# Replacing side chains in a nanobody against a TonB domain protein

Our target was the TonB C-terminal domain-containing protein from Acidipila sp. EB88: MQLEQSNTAATPAPLLAVEVLSDTQGLDFNPYMKSLTTSLKPTWQDTLAKAAIPLPDFTGTAVGIRFTVKHDGSVDRLRITSPSGSVAFDRAAWNALLQSAPMPPLPAAFTAAGLELQIRFTAAARSAGSR

Our starting nanobody, numbered sequentially along its chain, was: QVQLQESGGGLVQAGDSLRLSCAASGRTFYIYEMGWFRQAPGKEREFVAGISMFGDTTHYADFVKGRFTISRDNVKNTVYLQMNSLKPEDTAVYYCAAELVFEERYREEDFDYWGQGTQVTVSS

Every structure and outcome here was computed, and none was checked by experiment.

## Phenylalanine in place of Tyr30, threonine in place of Ile31

In the nanobody's CDR1 loop, Tyr30 lay against target Pro83, Val87 and Asp90, hydrogen-bonding to Asp90 and the Gly85 backbone. Ile31 touched target Ile80 and Pro83. This mutant was predicted to bind far worse, and no reliable pose emerged. Losing the tyrosine hydroxyl may have mattered, as may shrinking its hydrophobic neighbour.

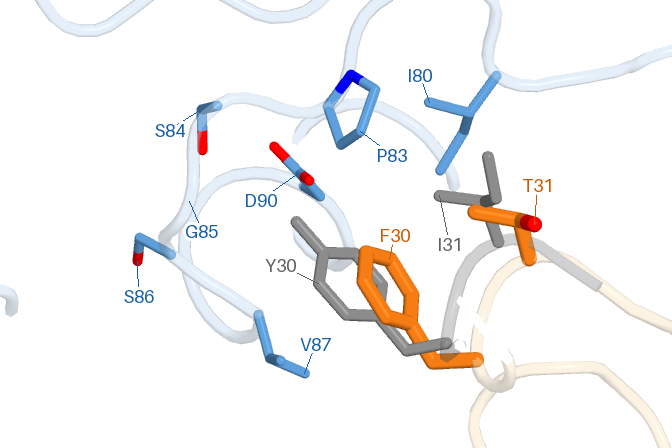
Phe30 and Thr31 near target Ile80, Pro83 and Asp90, with old side chains gray, new ones orange and target residues blue. Each close-up shows one of several predicted models, with close polar atoms joined by dashes; the text follows the consensus of the predictions, so the two can differ.

## Glycine in place of Tyr30, tyrosine in place of Phe54

Tyr30 shared target Val87 and Asp90 with CDR2's Phe54, which also reached target Arg91 and Trp94. The pair of replacements was predicted to destabilize the complex greatly, leaving its geometry uncertain. Glycine removed an entire ring, and the added hydroxyl may have fitted poorly.

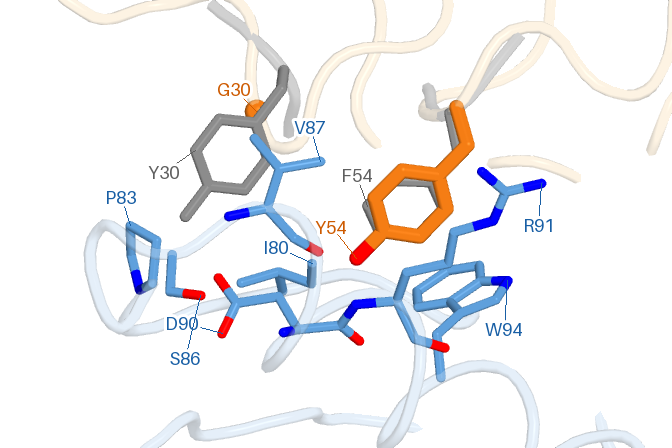
Gly30 and Tyr54, overlaid on the incumbent's pose, near target Val87, Asp90 and Trp94.

## Phenylalanine in place of Tyr30, isoleucine in place of Phe54, glycine in place of Leu100

Both original rings rested on the target helix, while CDR3's Leu100 grazed target Leu78 and Arg79. Again we saw far worse predicted binding, without a dependable pose. Both Phe30 mutants had now lost, casting suspicion on the missing hydroxyl without isolating it.

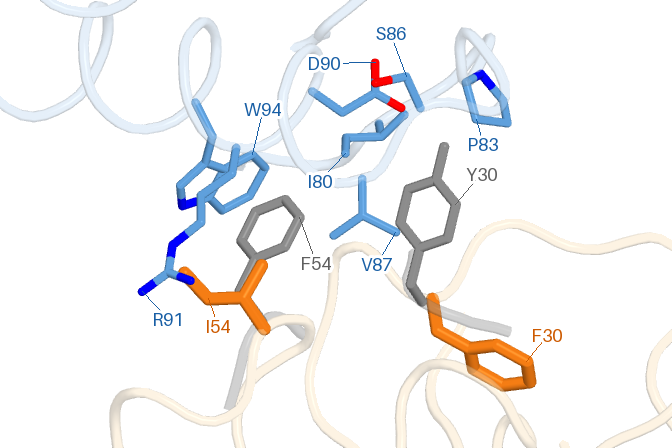
Phe30 and Ile54, overlaid on the incumbent's pose, beside target Asp90 and Trp94.

## Leucine in place of both Tyr30 and Ile31

These neighbours both touched target Pro83. With two leucines, the nanobody was predicted to bind much worse and could not be placed confidently. Hydrophobicity alone was apparently insufficient here.

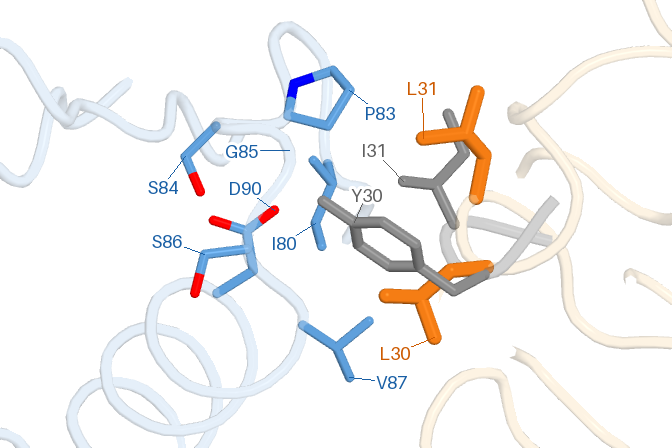
Leu30 and Leu31, overlaid on the incumbent's pose, near target Ile80 and Pro83.

## Glutamate in place of both Phe54 and Asp56

Phe54 leaned on the target helix, where Asp56 formed a salt bridge with target Arg91. The prediction was a strongly destabilized complex with no settled pose. Putting a charge where a ring had packed was plausibly costly.

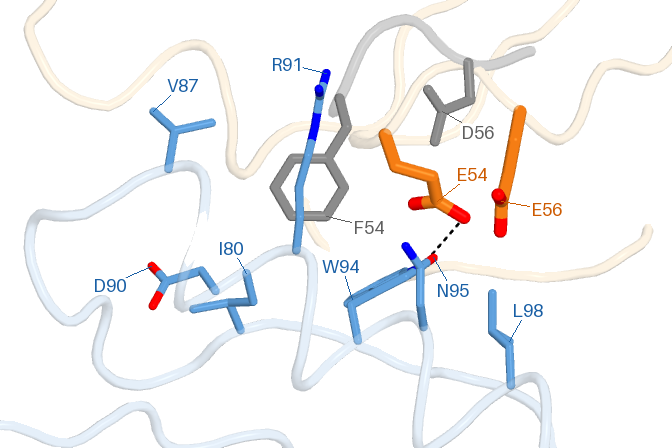
Glu54 and Glu56 with target Asp90, Arg91 and Trp94.

## Aspartate in place of both Met53 and Val101

Met53 contacted target Ile80 and Trp94, and Val101 lay against target Arg77 and Arg79. This mutant, too, was predicted to bind far worse, with no trustworthy structure. Burying a carboxylate may have outweighed any attraction to the arginines.

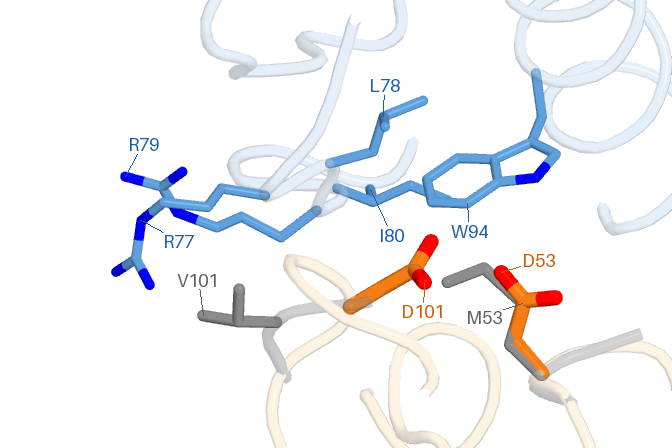
Asp53 and Asp101, overlaid on the incumbent's pose, near target Arg77, Arg79 and Trp94.

## Proline in place of Met53, arginine in place of Thr57, methionine in place of Phe102

Met53 and Phe102 both touched target Trp94, and Phe102 also met target Leu78 through packing and a backbone hydrogen bond. Thr57 had no consistent partner. The trio was predicted to stabilize the complex, and this mutant became the incumbent.

Pro53 stayed on target Trp94, while Arg57 brushed target Val75 and Leu98. Met102 kept its predecessor's contacts and added a backbone bond to target Arg77. Nearby, Phe54 traded target Val87 for Ile80, and Asp56 exchanged its salt bridge for packing and hydrogen bonding with target Trp94. Better backbone pairing may have helped, though no single replacement could be credited.

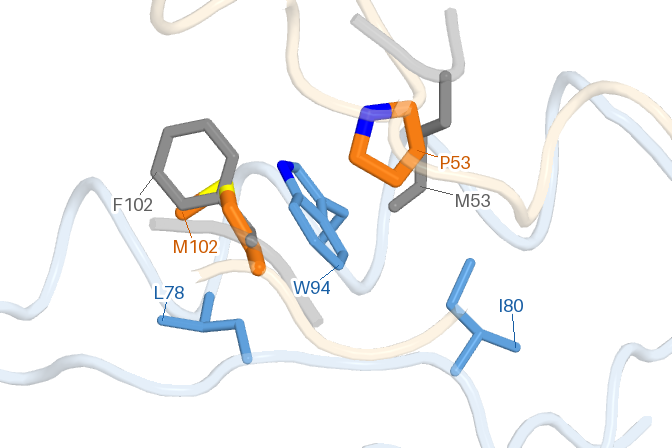
Pro53 and Met102 with target Leu78, Ile80 and Trp94.

## Proline in place of Arg57, glutamate in place of Val101

Arg57 skimmed target Val75 and Leu98, while Val101 rested on target Arg77 and Arg79. Predicted binding was worse than the new incumbent's. Glu101 formed a salt bridge with target Arg77, and Pro57 still grazed target Leu98, but Asp56 lost its hold on target Trp94 and Leu98. Perhaps proline disturbed CDR2 more than the bridge could repay.

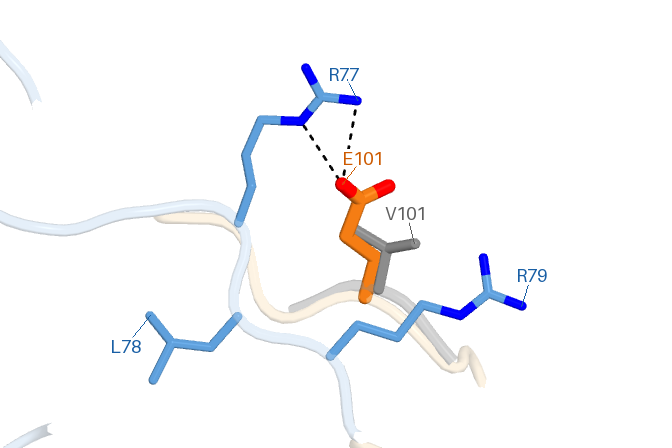
Glu101 beside target Arg77, Leu78 and Arg79.

## Phenylalanine in place of Pro53, glutamine in place of Arg57, tyrosine in place of Glu103

Pro53 touched target Trp94, Arg57 made only glancing contacts, and Glu103 formed a salt bridge with target Arg77. These replacements were predicted to destabilize the complex severely. Crowding at position 53 was possible, but there was no reliable pose to check.

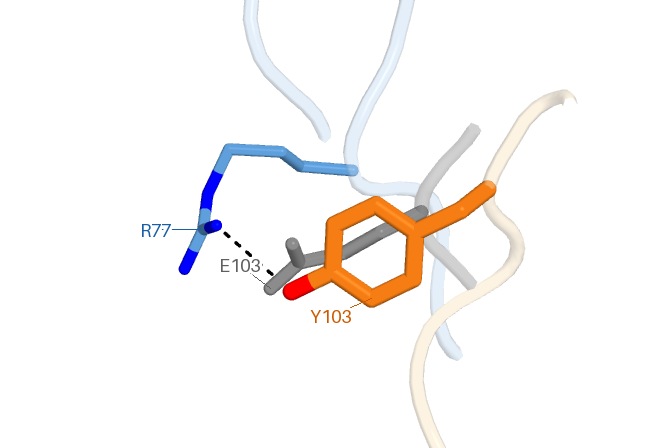
Tyr103 with target Arg77.

## Threonine in place of Val101, arginine in place of Glu103

Both old residues met target Arg77, valine by packing and glutamate by charge. The mutant was predicted to bind better and took over as incumbent.

Thr101 still touched target Arg77, and Leu100 settled against target Arg79. Yet Arg103 brought a like charge close to target Arg77, and Asp56 lost some packing. The contacts did not readily explain this gain.

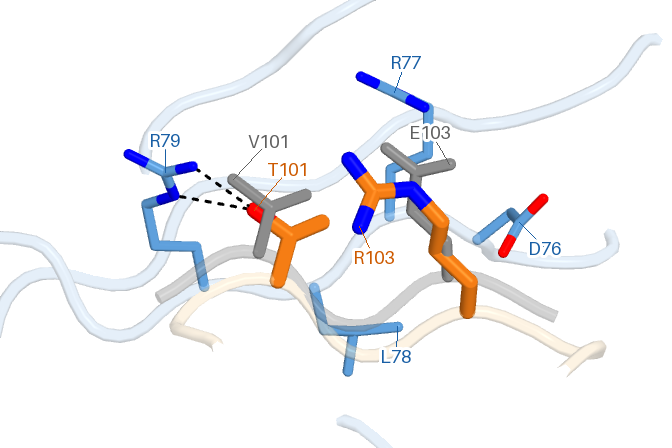
Thr101 and Arg103 along target Asp76 to Arg79.

## Threonine in place of Gly55, valine in place of Leu100, alanine in place of Glu108

Of these three, only Leu100 had a steady partner, target Arg79. The combination was predicted to destabilize the complex. Val100 only brushed the target strand, Thr55 and Ala108 made no lasting contact, and Asp56 lost its hydrogen bond to target Trp94. Replacing a flexible glycine may have strained CDR2.

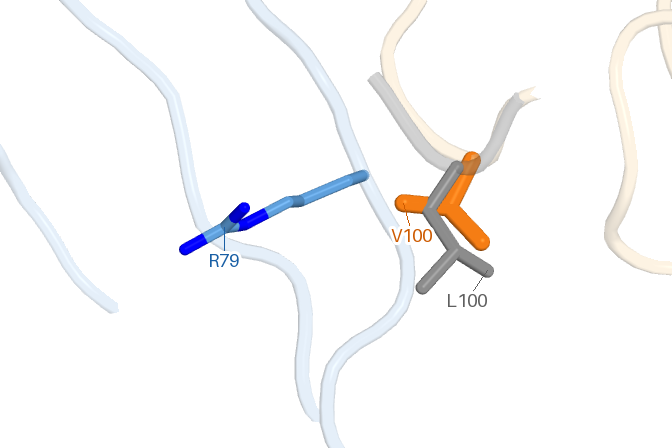
Val100 beside target Arg79.

## Lysine in place of Tyr30, glutamate in place of Thr101, tryptophan in place of Arg103

Tyr30 still touched target Val87 and hydrogen-bonded to target Asp90, while the other two sat by target Arg77. Much worse binding was predicted, with no credible pose. Lysine's charge may have been a poor substitute for the ring, although the CDR3 replacements could also have hurt.

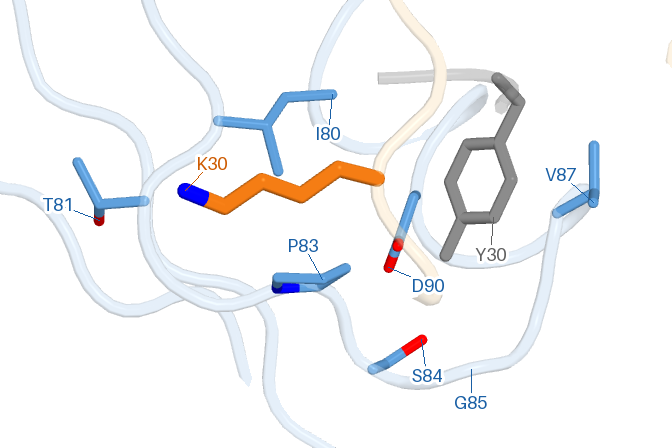
Lys30, overlaid on the incumbent's pose, near target Val87 and Asp90.

## Proline in place of Thr28, glutamate in place of Tyr30, isoleucine in place of Thr101

Thr28 grazed target Pro83, Tyr30 bonded to target Asp90, and Thr101 touched target Arg77. This mutant was predicted to bind far worse. Pro28 had no steady contact, and Ile101 reached target Arg77 and Arg79 as Leu100 lost the latter. Glu30 still packed, but set its charge beside target Asp90. Trading a hydrogen bond for repulsion was a likely cost.

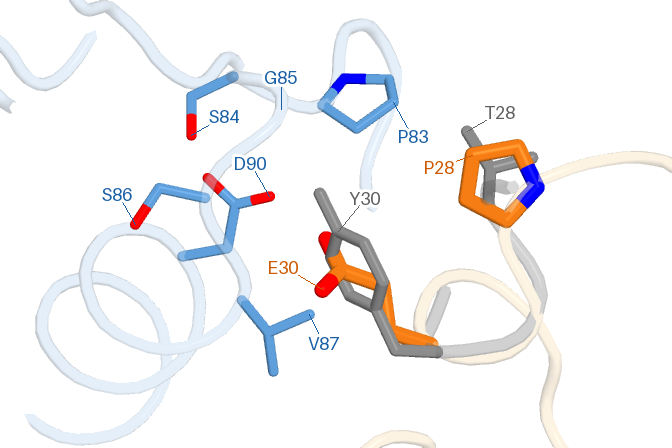
Pro28 and Glu30 with target Pro83, Val87 and Asp90.

## Serine in place of both Pro53 and Phe54, tyrosine in place of Thr101

Pro53 and Phe54 covered target Trp94, and Thr101 met target Arg77. The modelled complex was greatly destabilized and its arrangement uncertain. Two small polar serines probably could not supply the lost hydrophobic packing.

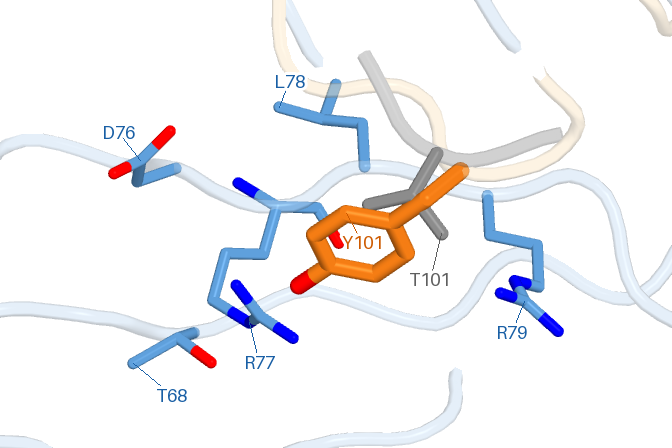
Tyr101, overlaid on the incumbent's pose, near target Arg77 and Arg79.

## Threonine in place of Gly55, glycine in place of Glu99

Neither old residue consistently touched the target. The mutant was predicted to bind far worse. Neither new residue made steady contact either, so the interface offered no explanation. Altered loop shape was one possibility.

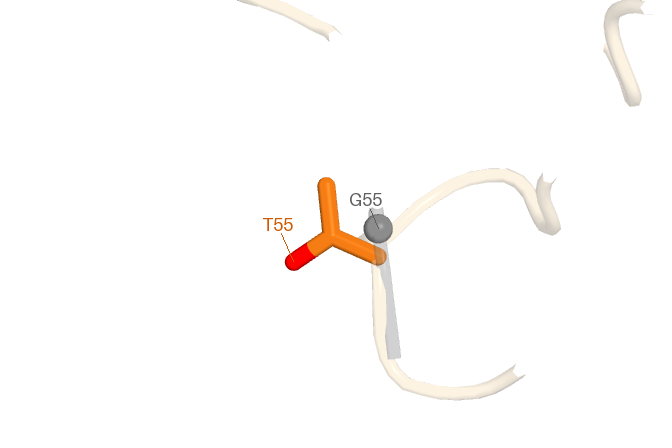
Thr55, with no target residue near enough to draw.

## Glutamate in place of Ser52, valine in place of Leu100, alanine in place of Glu108

Leu100 rested on target Arg79, while Ser52 and Glu108 lacked steady partners. Together these replacements were predicted to stabilize the complex, and all were carried forward.

Glu52 brushed target Trp94 and Leu98, Val100 skimmed the target strand, and Ala108 remained unengaged. Asp56 gave up its bond to target Trp94 for a salt bridge with target Arg91 and a hydrogen bond to target Asn95. Recall that Val100 and Ala108 had lost when accompanied by Thr55. The difference therefore lay in CDR2, where gaining Glu52, keeping Gly55, or both may have positioned Asp56 better.

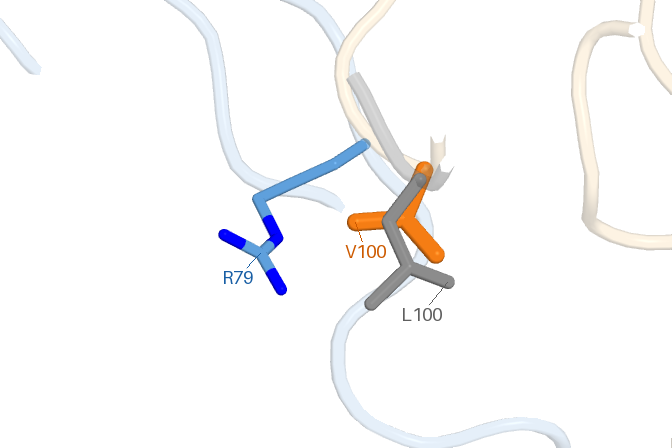
Val100 with target Arg79.

## Isoleucine in place of Pro53, phenylalanine in place of Met102

Both old residues touched target Trp94, and Met102 made backbone bonds to target Arg77 and Leu78. Predicted binding became far worse. Ile53 added packing on target Ile80 and Phe102 on target Leu78, but the backbone bond to target Arg77 vanished. Nanobody Glu104 also lost its salt bridge with target Lys70 and its backbone hydrogen bond to target Asp76. Extra packing apparently could not make up for loosening CDR3 from the strand.

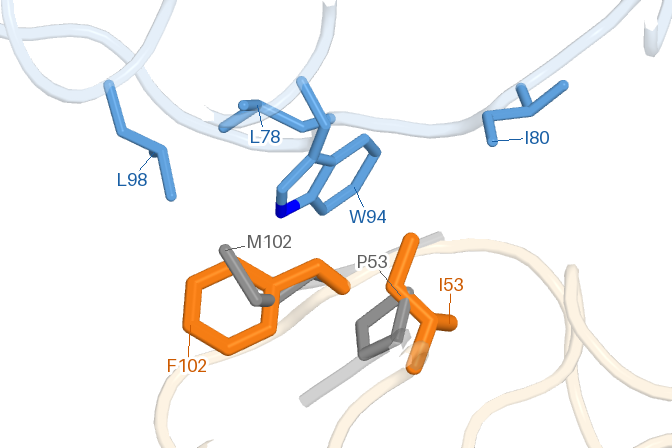
Ile53 and Phe102 with target Leu78, Ile80 and Trp94.

## The replacements taken together

The best design carried Glu52, Pro53, Arg57, Val100, Thr101, Met102, Arg103 and Ala108. It was predicted to bind far better than the start, with a confidently modelled interface.

Its sequence was: QVQLQESGGGLVQAGDSLRLSCAASGRTFYIYEMGWFRQAPGKEREFVAGIEPFGDRTHYADFVKGRFTISRDNVKNTVYLQMNSLKPEDTAVYYCAAEVTMRERYRAEDFDYWGQGTQVTVSS

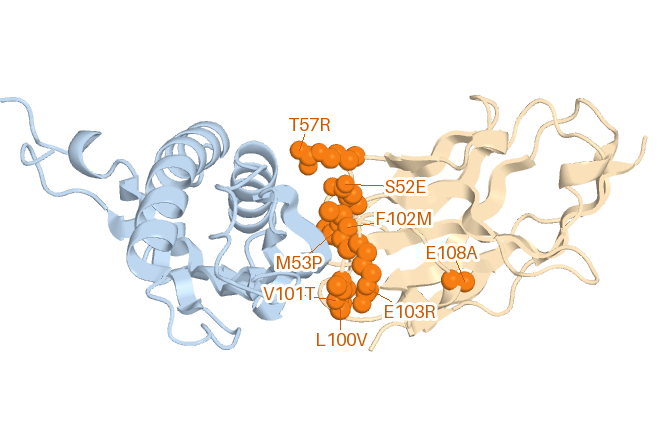
The whole final complex, with the target pale blue, the nanobody pale orange and replaced side chains as orange spheres.

So what did the predictions favor? Against the target helix, they favored two aromatic residues: Tyr30, hydrogen-bonded to target Asp90, and Phe54, packed among target Ile80, Val87 and Trp94. Every mutant that altered either fared far worse, though always alongside other replacements. Around them, they favored hydrophobic Ile31, compact Pro53, flexible Gly55, and an acidic Asp56 within reach of target Arg91 and Asn95.

Along the target strand, they favored backbone pairing through Met102, with its pliable side chain on target Trp94, flanked by small Thr101 and by Glu104 bridging to target Lys70. A salt bridge to target Arg77 appeared dispensable. They argued against charges at nanobody positions 30, 53 and 54, and against adding bulk at the expense of backbone hydrogen bonds.